Substitutions in a minibinder against a cold shock domain

The target was a bacterial cold shock domain-containing protein.

Target sequence: MASGKIKWFDNQRGIGFIEQNSGQDVFLHYAYVVGPGFKNFEPGEEVTFDIMITDKGLKAQNVHRVGRPGQ

Starting minibinder: MSEEMRKAAEAVLEALRKGEYTEEMREALIRLFELAGHSAEDADMALRMLRETGDKKMFLTFIMFFGFPEEVVERFKEVYKRL

A model of the two together, with the target as the first chain:
């Protein structure tokens, strides 16, 4: 379980990157975001996730939004 | 990998080295994506990310995750290491 903030995200295509405090940026695809509702993100939103290490870089799995209740 | 794909990949990488994100680069990126079976819209998204962030490493990682022939991926990794 890792945490980070959305660095860049394209809401139309559902693809972006998560910035960690330390370490490489982590590729984010909306299909790996857990939970109901829209899979839209704004830069700076906090998320938790599992890291999958690939030969192309880091990819996020089991992504959970750490957002404000009721937002 | 086709010769057209290799030329498109090298044109993208040359533009990346120069930091010149021109219409010529956009056309090469679209060719690269479409030759590999991806959409022009995905190529435009990748270029938009590069222009908005200025992050060449993120750009290379981003497009490698779309899936390209191994020769293209290895070439992109070589450039990534030098950044």
């Amino acid at each position: 379980m890792a945490s980070g903030k959305i660095k860049w995200f394209d809401n139309q295509r559902g693809i972006g990157f998560i910035e960690q405090n330390s370490g490489q940026d982590v590729f984010l695809h909306y299909a790996y975001v857990v939970g109901p509702g829209f899979k839209n993100f704004e830069p700076g939103e906090e998320v938790t996730f599992d890291i999958m290490i690939t030969d192309k870089g880091l990819k996020a799995q089991n992504v959970h939004r750490v957002g404000r209740p009721g937002q | 990998m086709s010769e057209e794909m290799r030329k498109a990949a090298e044109a993208v990488l040359e533009a990346l080295r120069k930091g010149e994100y021109t219409e010529e680069m956009r056309e090469a990126l679209i060719r690269l994506f479409e030759l590999a079976g991806h959409s022009a819209e995905d190529a435009d998204m990748a270029l938009r990310m590069l222009r908005e962030t200025g992050d060449k490493k993120m750009f290379l990682t981003f497009i490698m995750f779309f899936g390209f022939p191994e020769e293209v991926v290895e070439r992109f990794k070589e450039v990534y290491k030098r950044l």

All structures and binding outcomes were predicted computationally, and none was measured.

The first candidate carried Asp42Leu in binder helix 3, where the aspartate formed a salt bridge with target Arg13. Relative to the parent, meaning the best design so far, predicted binding deteriorated. The complex could not be modelled reliably, plausibly because leucine offered the arginine no countercharge.

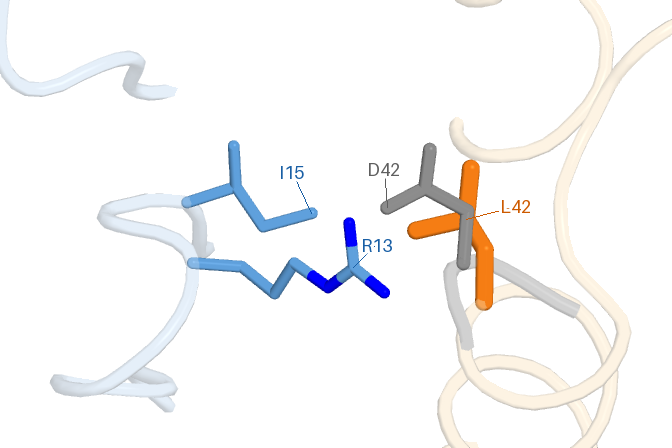
Asp42Leu, with the old side chain gray, the new one orange, and target Arg13 and Ile15 blue. These views use one predicted model apiece and draw its polar contacts as dashes; the description keeps to bonds found in a majority of the models.

Met45Asp/Phe65Ser replaced a helix 3 methionine lying against target Trp8, Asp10 and Arg13, and a helix 4 phenylalanine touching target Phe27, Lys56, Gly57 and Lys59. The predicted result was a large loss of binding, with no dependable placement. Small polar side chains probably sacrificed hydrophobic packing, although neither substitution could be blamed alone.

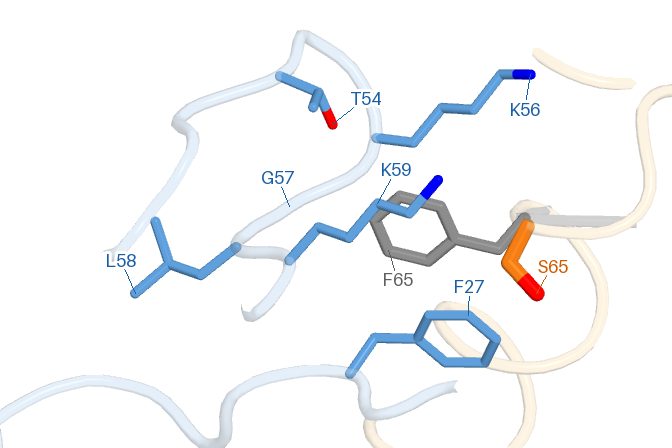
Phe65Ser, laid onto the parent's pose, with target Phe27, Lys56, Gly57 and Lys59.

Phe62Trp enlarged a helix 4 ring nestled among target Trp8, Ile15, Phe17 and Phe27. This candidate was expected to fall far short of the parent. Its binding geometry was uncertain, and the indole may have been too bulky for that hydrophobic patch.

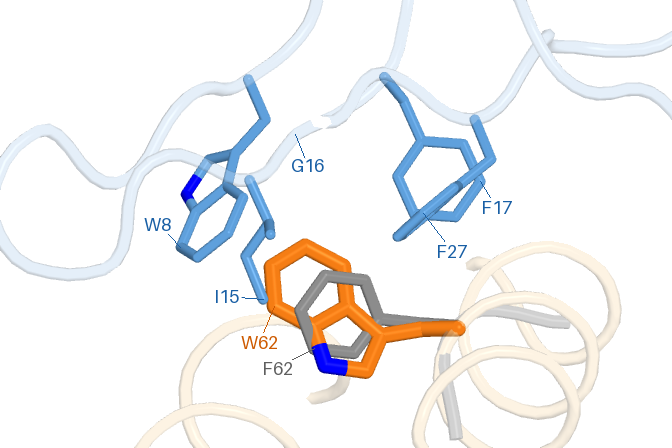
Phe62Trp with target Trp8, Ile15, Phe17 and Phe27.

Val12Ile altered a helix 1 residue that had no consistent contact with the target. The modelled complex stayed about as strong as before, and the parent was retained. Isoleucine also remained outside the interface, which probably explained the indifference.

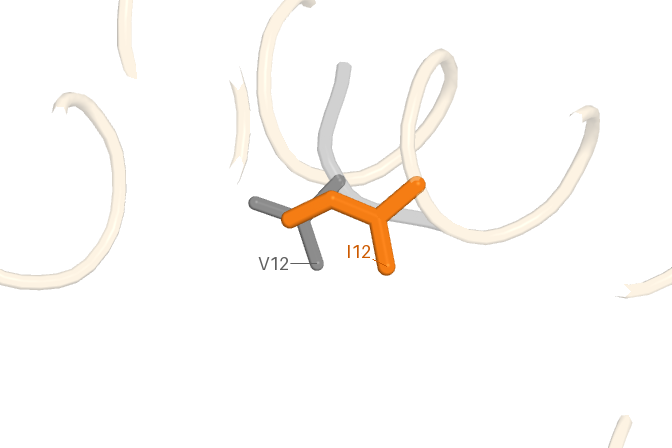
Val12Ile, with no target residue close enough to be drawn.

Met58Asp put a charge in helix 4, where methionine had rested against target Lys7 and Phe17. It rendered the binder much stickier in the prediction, and this candidate became the parent. Asp58 formed a salt bridge with target Lys7 and touched target Phe17 and Asp25. The new ion pair apparently outweighed repulsion from that neighboring aspartate.

Other shifts may have contributed. Binder Thr61 gained a hydrogen bond to the backbone of target Lys56, while binder Lys77 and Tyr80 settled against target Asp55 and Lys56, respectively. Binder Met49 left target Phe17, and binder Phe62 left target Trp8 and Phe27.

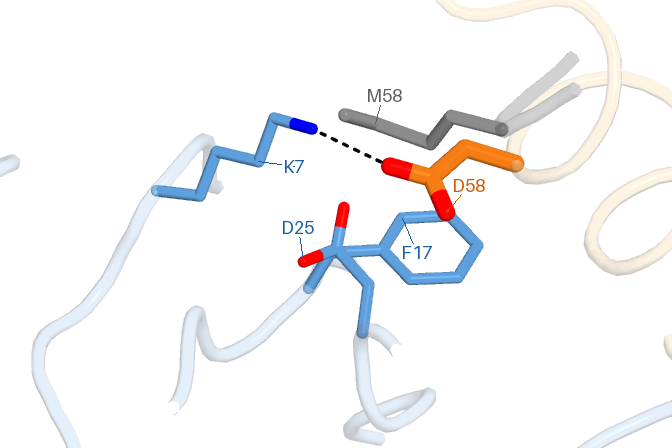
Met58Asp with target Lys7, Phe17 and Asp25.

Asp55Tyr changed the binder loop before helix 4, whose aspartate also paired with target Lys7 near target Asp25. The mutant was predicted to bind far less avidly than the parent. No convincing complex emerged, and either lost charge or added bulk could have been responsible.

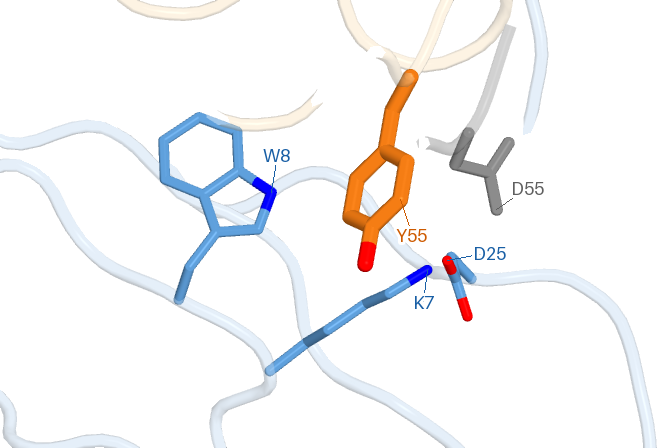
Asp55Tyr with target Lys7, Trp8 and Asp25.

Asp55Gln replaced the same partner of target Lys7 with a neutral amide. Compared with the parent, computed binding deteriorated sharply, and the binder again lacked a reliable position. Since two dissimilar neutral residues both fared badly, the negative charge seemed to matter, even with binder Asp58 engaging the same lysine.

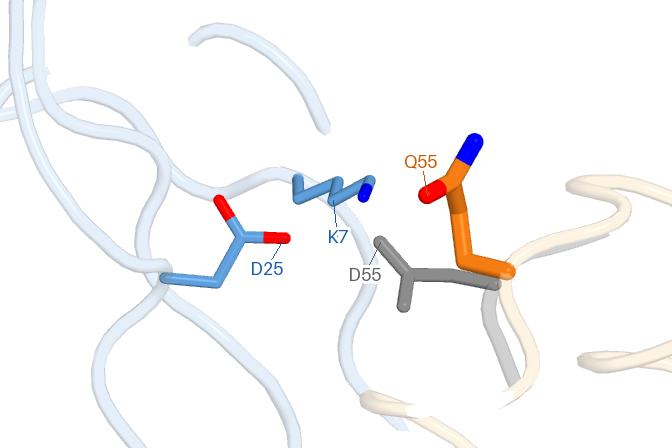
Asp55Gln with target Lys7 and Asp25.

Phe65His/Tyr80Trp exchanged two binder aromatics. In the parent, Phe65 lay against target Phe27, Thr54, Lys56 and Lys59, while Tyr80 in helix 5 hydrogen-bonded to target Gln24 and touched target Lys56. The result was a predicted loss of binding. His65 kept only target Phe27, and Trp80 met target Lys56 and Gly57 but lacked the hydrogen bond. Binder Phe62 regained target Trp8 and Phe27, evidently without compensating. Either the reduced packing at position 65 or the missing bond could have caused the decline.

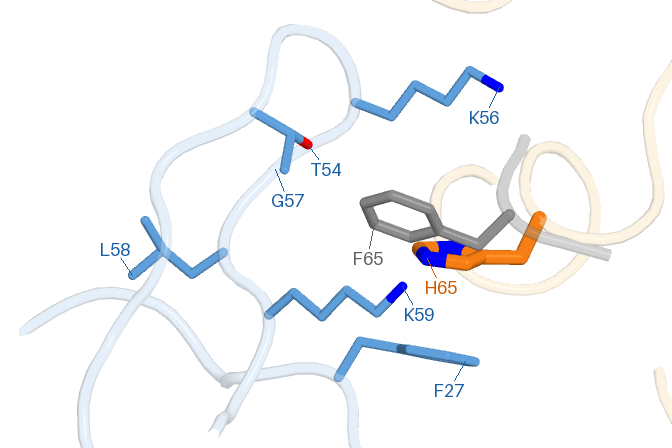
Phe65His with target Phe27, Thr54, Lys56 and Lys59.

Phe68Met/Arg82Lys changed a binder loop residue and a helix 5 residue, neither in regular contact with the target. The variant was expected to surpass the parent, and both substitutions were carried forward. The new side chains made no lasting target contact either. Binder Phe65 gained contact with target Gly57, while binder Thr61 and Tyr80 lost their links to target Lys56. These shifts did not explain the improvement, and neither substitution could be credited separately.

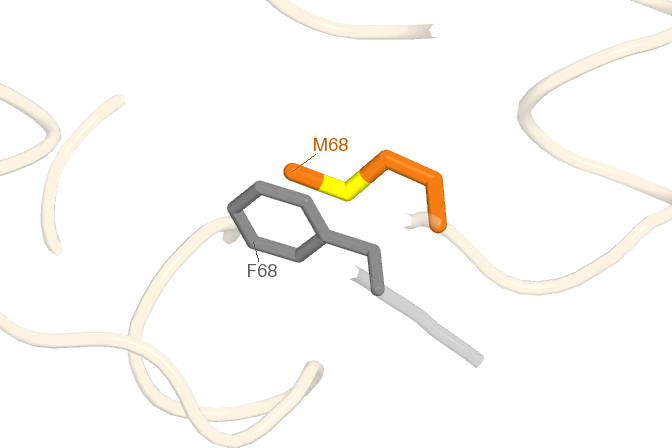
Phe68Met, with no target residue near enough to be shown.

Asp58Trp replaced the binder carboxylate that paired with target Lys7 beside target Phe17 and Asp25. The modelled complex weakened greatly and had no well-defined arrangement. Tryptophan could not preserve the salt bridge and probably crowded the site.

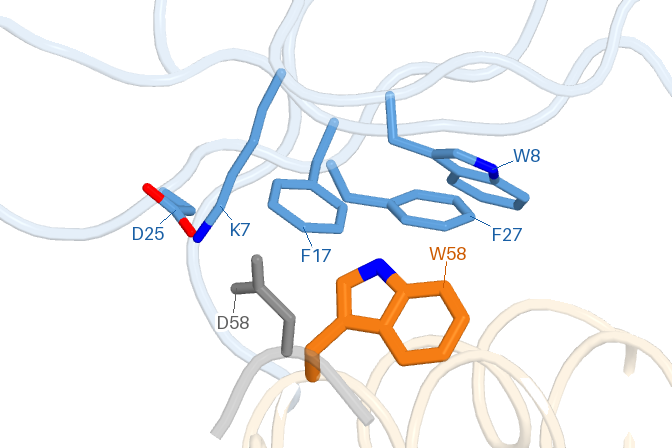
Asp58Trp with target Lys7, Trp8, Phe17, Asp25 and Phe27.

Asp58Tyr put a phenol in place of that same partner of target Lys7. It left the binder far less sticky in the prediction, with its placement unresolved. Aspartate had now outperformed methionine and two aromatics, suggesting that a compact negative charge mattered more here than hydrophobic contact with target Phe17.

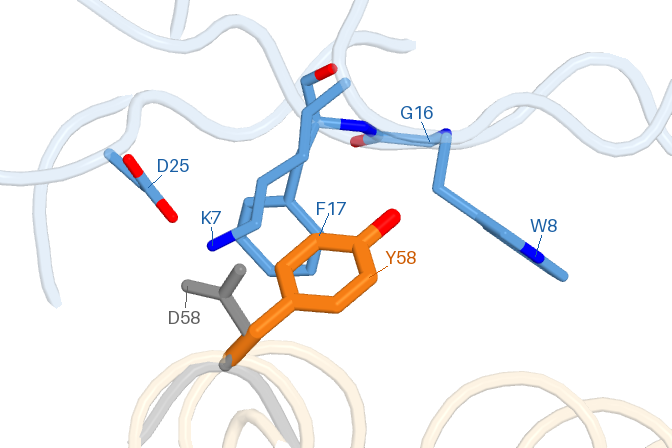
Asp58Tyr, laid onto the parent's pose, with target Lys7, Trp8, Phe17 and Asp25.

Thr53Val swapped a hydroxyl for a methyl group in a helix 3 residue that leaned on target Trp8. The mutant was expected to bind much less avidly than the parent. Valine still touched that tryptophan and also reached target Lys7, so the contacts did not account for the loss. The hydroxyl may have supported the end of the helix.

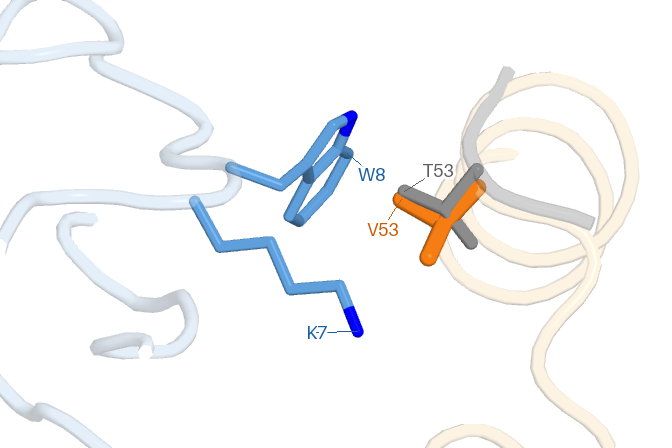
Thr53Val with target Lys7 and Trp8.

Thr53Asn exchanged the same threonine beside target Trp8 for another polar residue. Against the parent, predicted binding deteriorated steeply, and no trustworthy complex was obtained. Polarity alone thus seemed no more sufficient than shape alone, and the site may have needed threonine's hydroxyl and branching together.

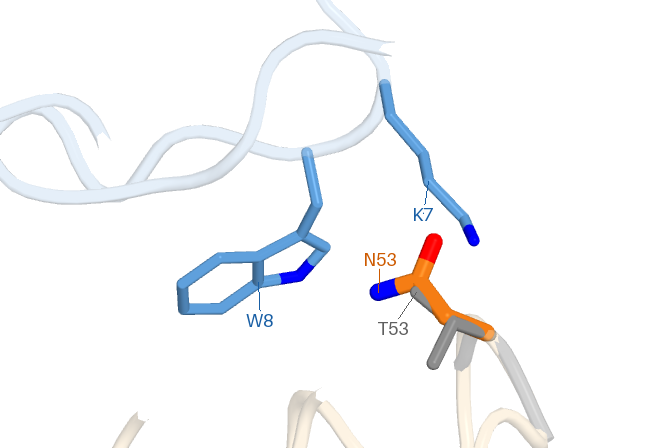
Thr53Asn, laid onto the parent's pose, with target Lys7 and Trp8.

Met64Asp introduced an acid in helix 4, where methionine lay along target Lys56. The computed result was a large loss of binding, without a settled orientation. A nearby lysine therefore did not guarantee a useful salt bridge. Methionine probably covered the lysine's hydrocarbon stem, which a short carboxylate could not do, and target Asp55 may have repelled the new charge.

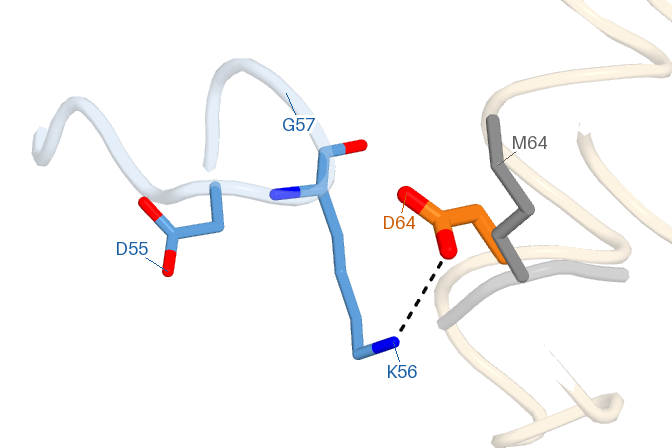
Met64Asp with target Asp55, Lys56 and Gly57.

Asp42Tyr placed a ring at the binder position that formed a salt bridge with target Arg13. The candidate was expected to fall short of the parent. Tyrosine only grazed target Arg13 and Ile15, although binder Met49 regained target Phe17. As with leucine, the missing ion pair was the likely cost.

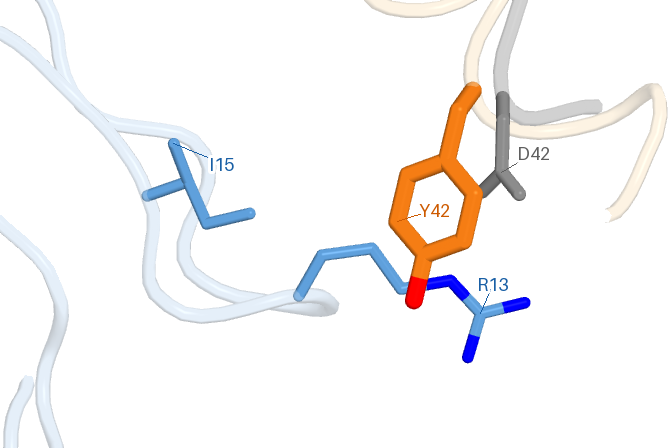
Asp42Tyr with target Arg13 and Ile15.

Phe62Leu shrank the helix 4 residue that, in the current parent, again touched target Trp8, Ile15, Phe17 and Phe27. The predicted complex strengthened, and the substitution was kept. Leucine contacted only target Ile15 and Phe17, but binder Met45 gained packing against target Trp8, and binder Glu41 made a backbone hydrogen bond to target Arg13. The smaller side chain may have let helix 3 seat better, even though binder Arg48 approached the like charge of target Arg13. Limited room would also fit the poor showing of tryptophan here.

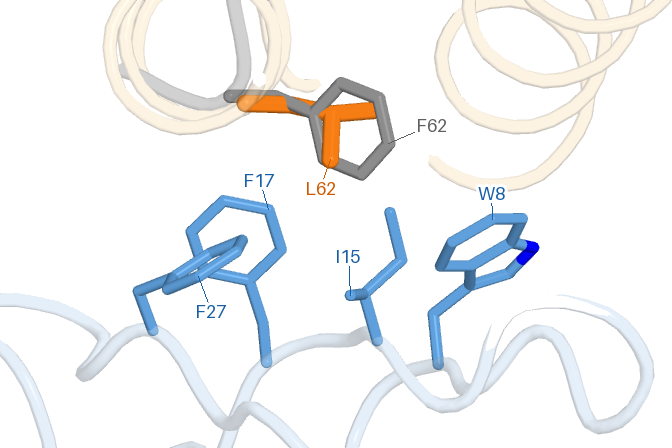
Phe62Leu with target Trp8, Ile15, Phe17 and Phe27.

The best design overall carried Met58Asp/Phe62Leu/Phe68Met/Arg82Lys. It had a confidently modelled interface and was predicted to bind far better than the starting minibinder.

Final sequence: MSEEMRKAAEAVLEALRKGEYTEEMREALIRLFELAGHSAEDADMALRMLRETGDKKDFLTLIMFFGMPEEVVERFKEVYKKL

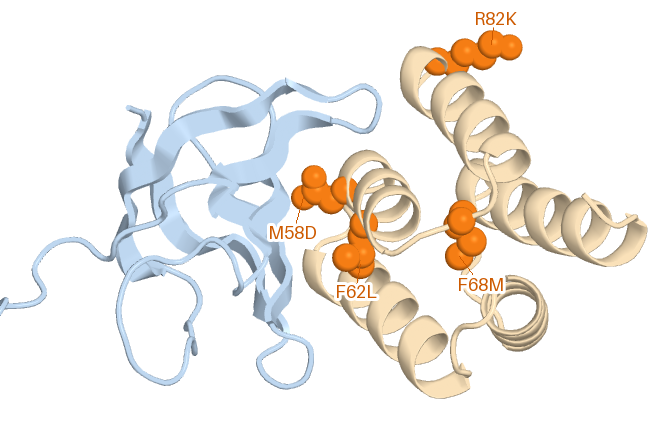
The whole final complex, with the target pale blue, the binder pale orange and the side chains that differ from the start as orange spheres.

Overall, the predictions favored a binder that covered the hydrophobic residues on the target's strands and set acids against the basic residues alongside them. Binder Met45, Met49, Glu52 and Thr53 surrounded target Trp8, with threonine preferred at position 53. Against target Ile15 and Phe17, binder position 62 did best with leucine, the smallest hydrophobic residue tried. Binder Met64 and Phe65 supplied nonpolar surface for target Lys56, and Phe65 also covered target Phe27, though it was only ever changed alongside another residue. Aspartate was favored at binder position 42 for target Arg13, and at both 55 and 58 for target Lys7. Salt bridges from binder Arg48 to target Asp10 and from binder Lys77 to target Asp55 were also present but went untested.

The predictions disfavored removing any of those three binder aspartates, placing large rings at binder positions 58 or 62, replacing Thr53 with valine or asparagine, and trading the nonpolar packing around target Lys56 for polar side chains.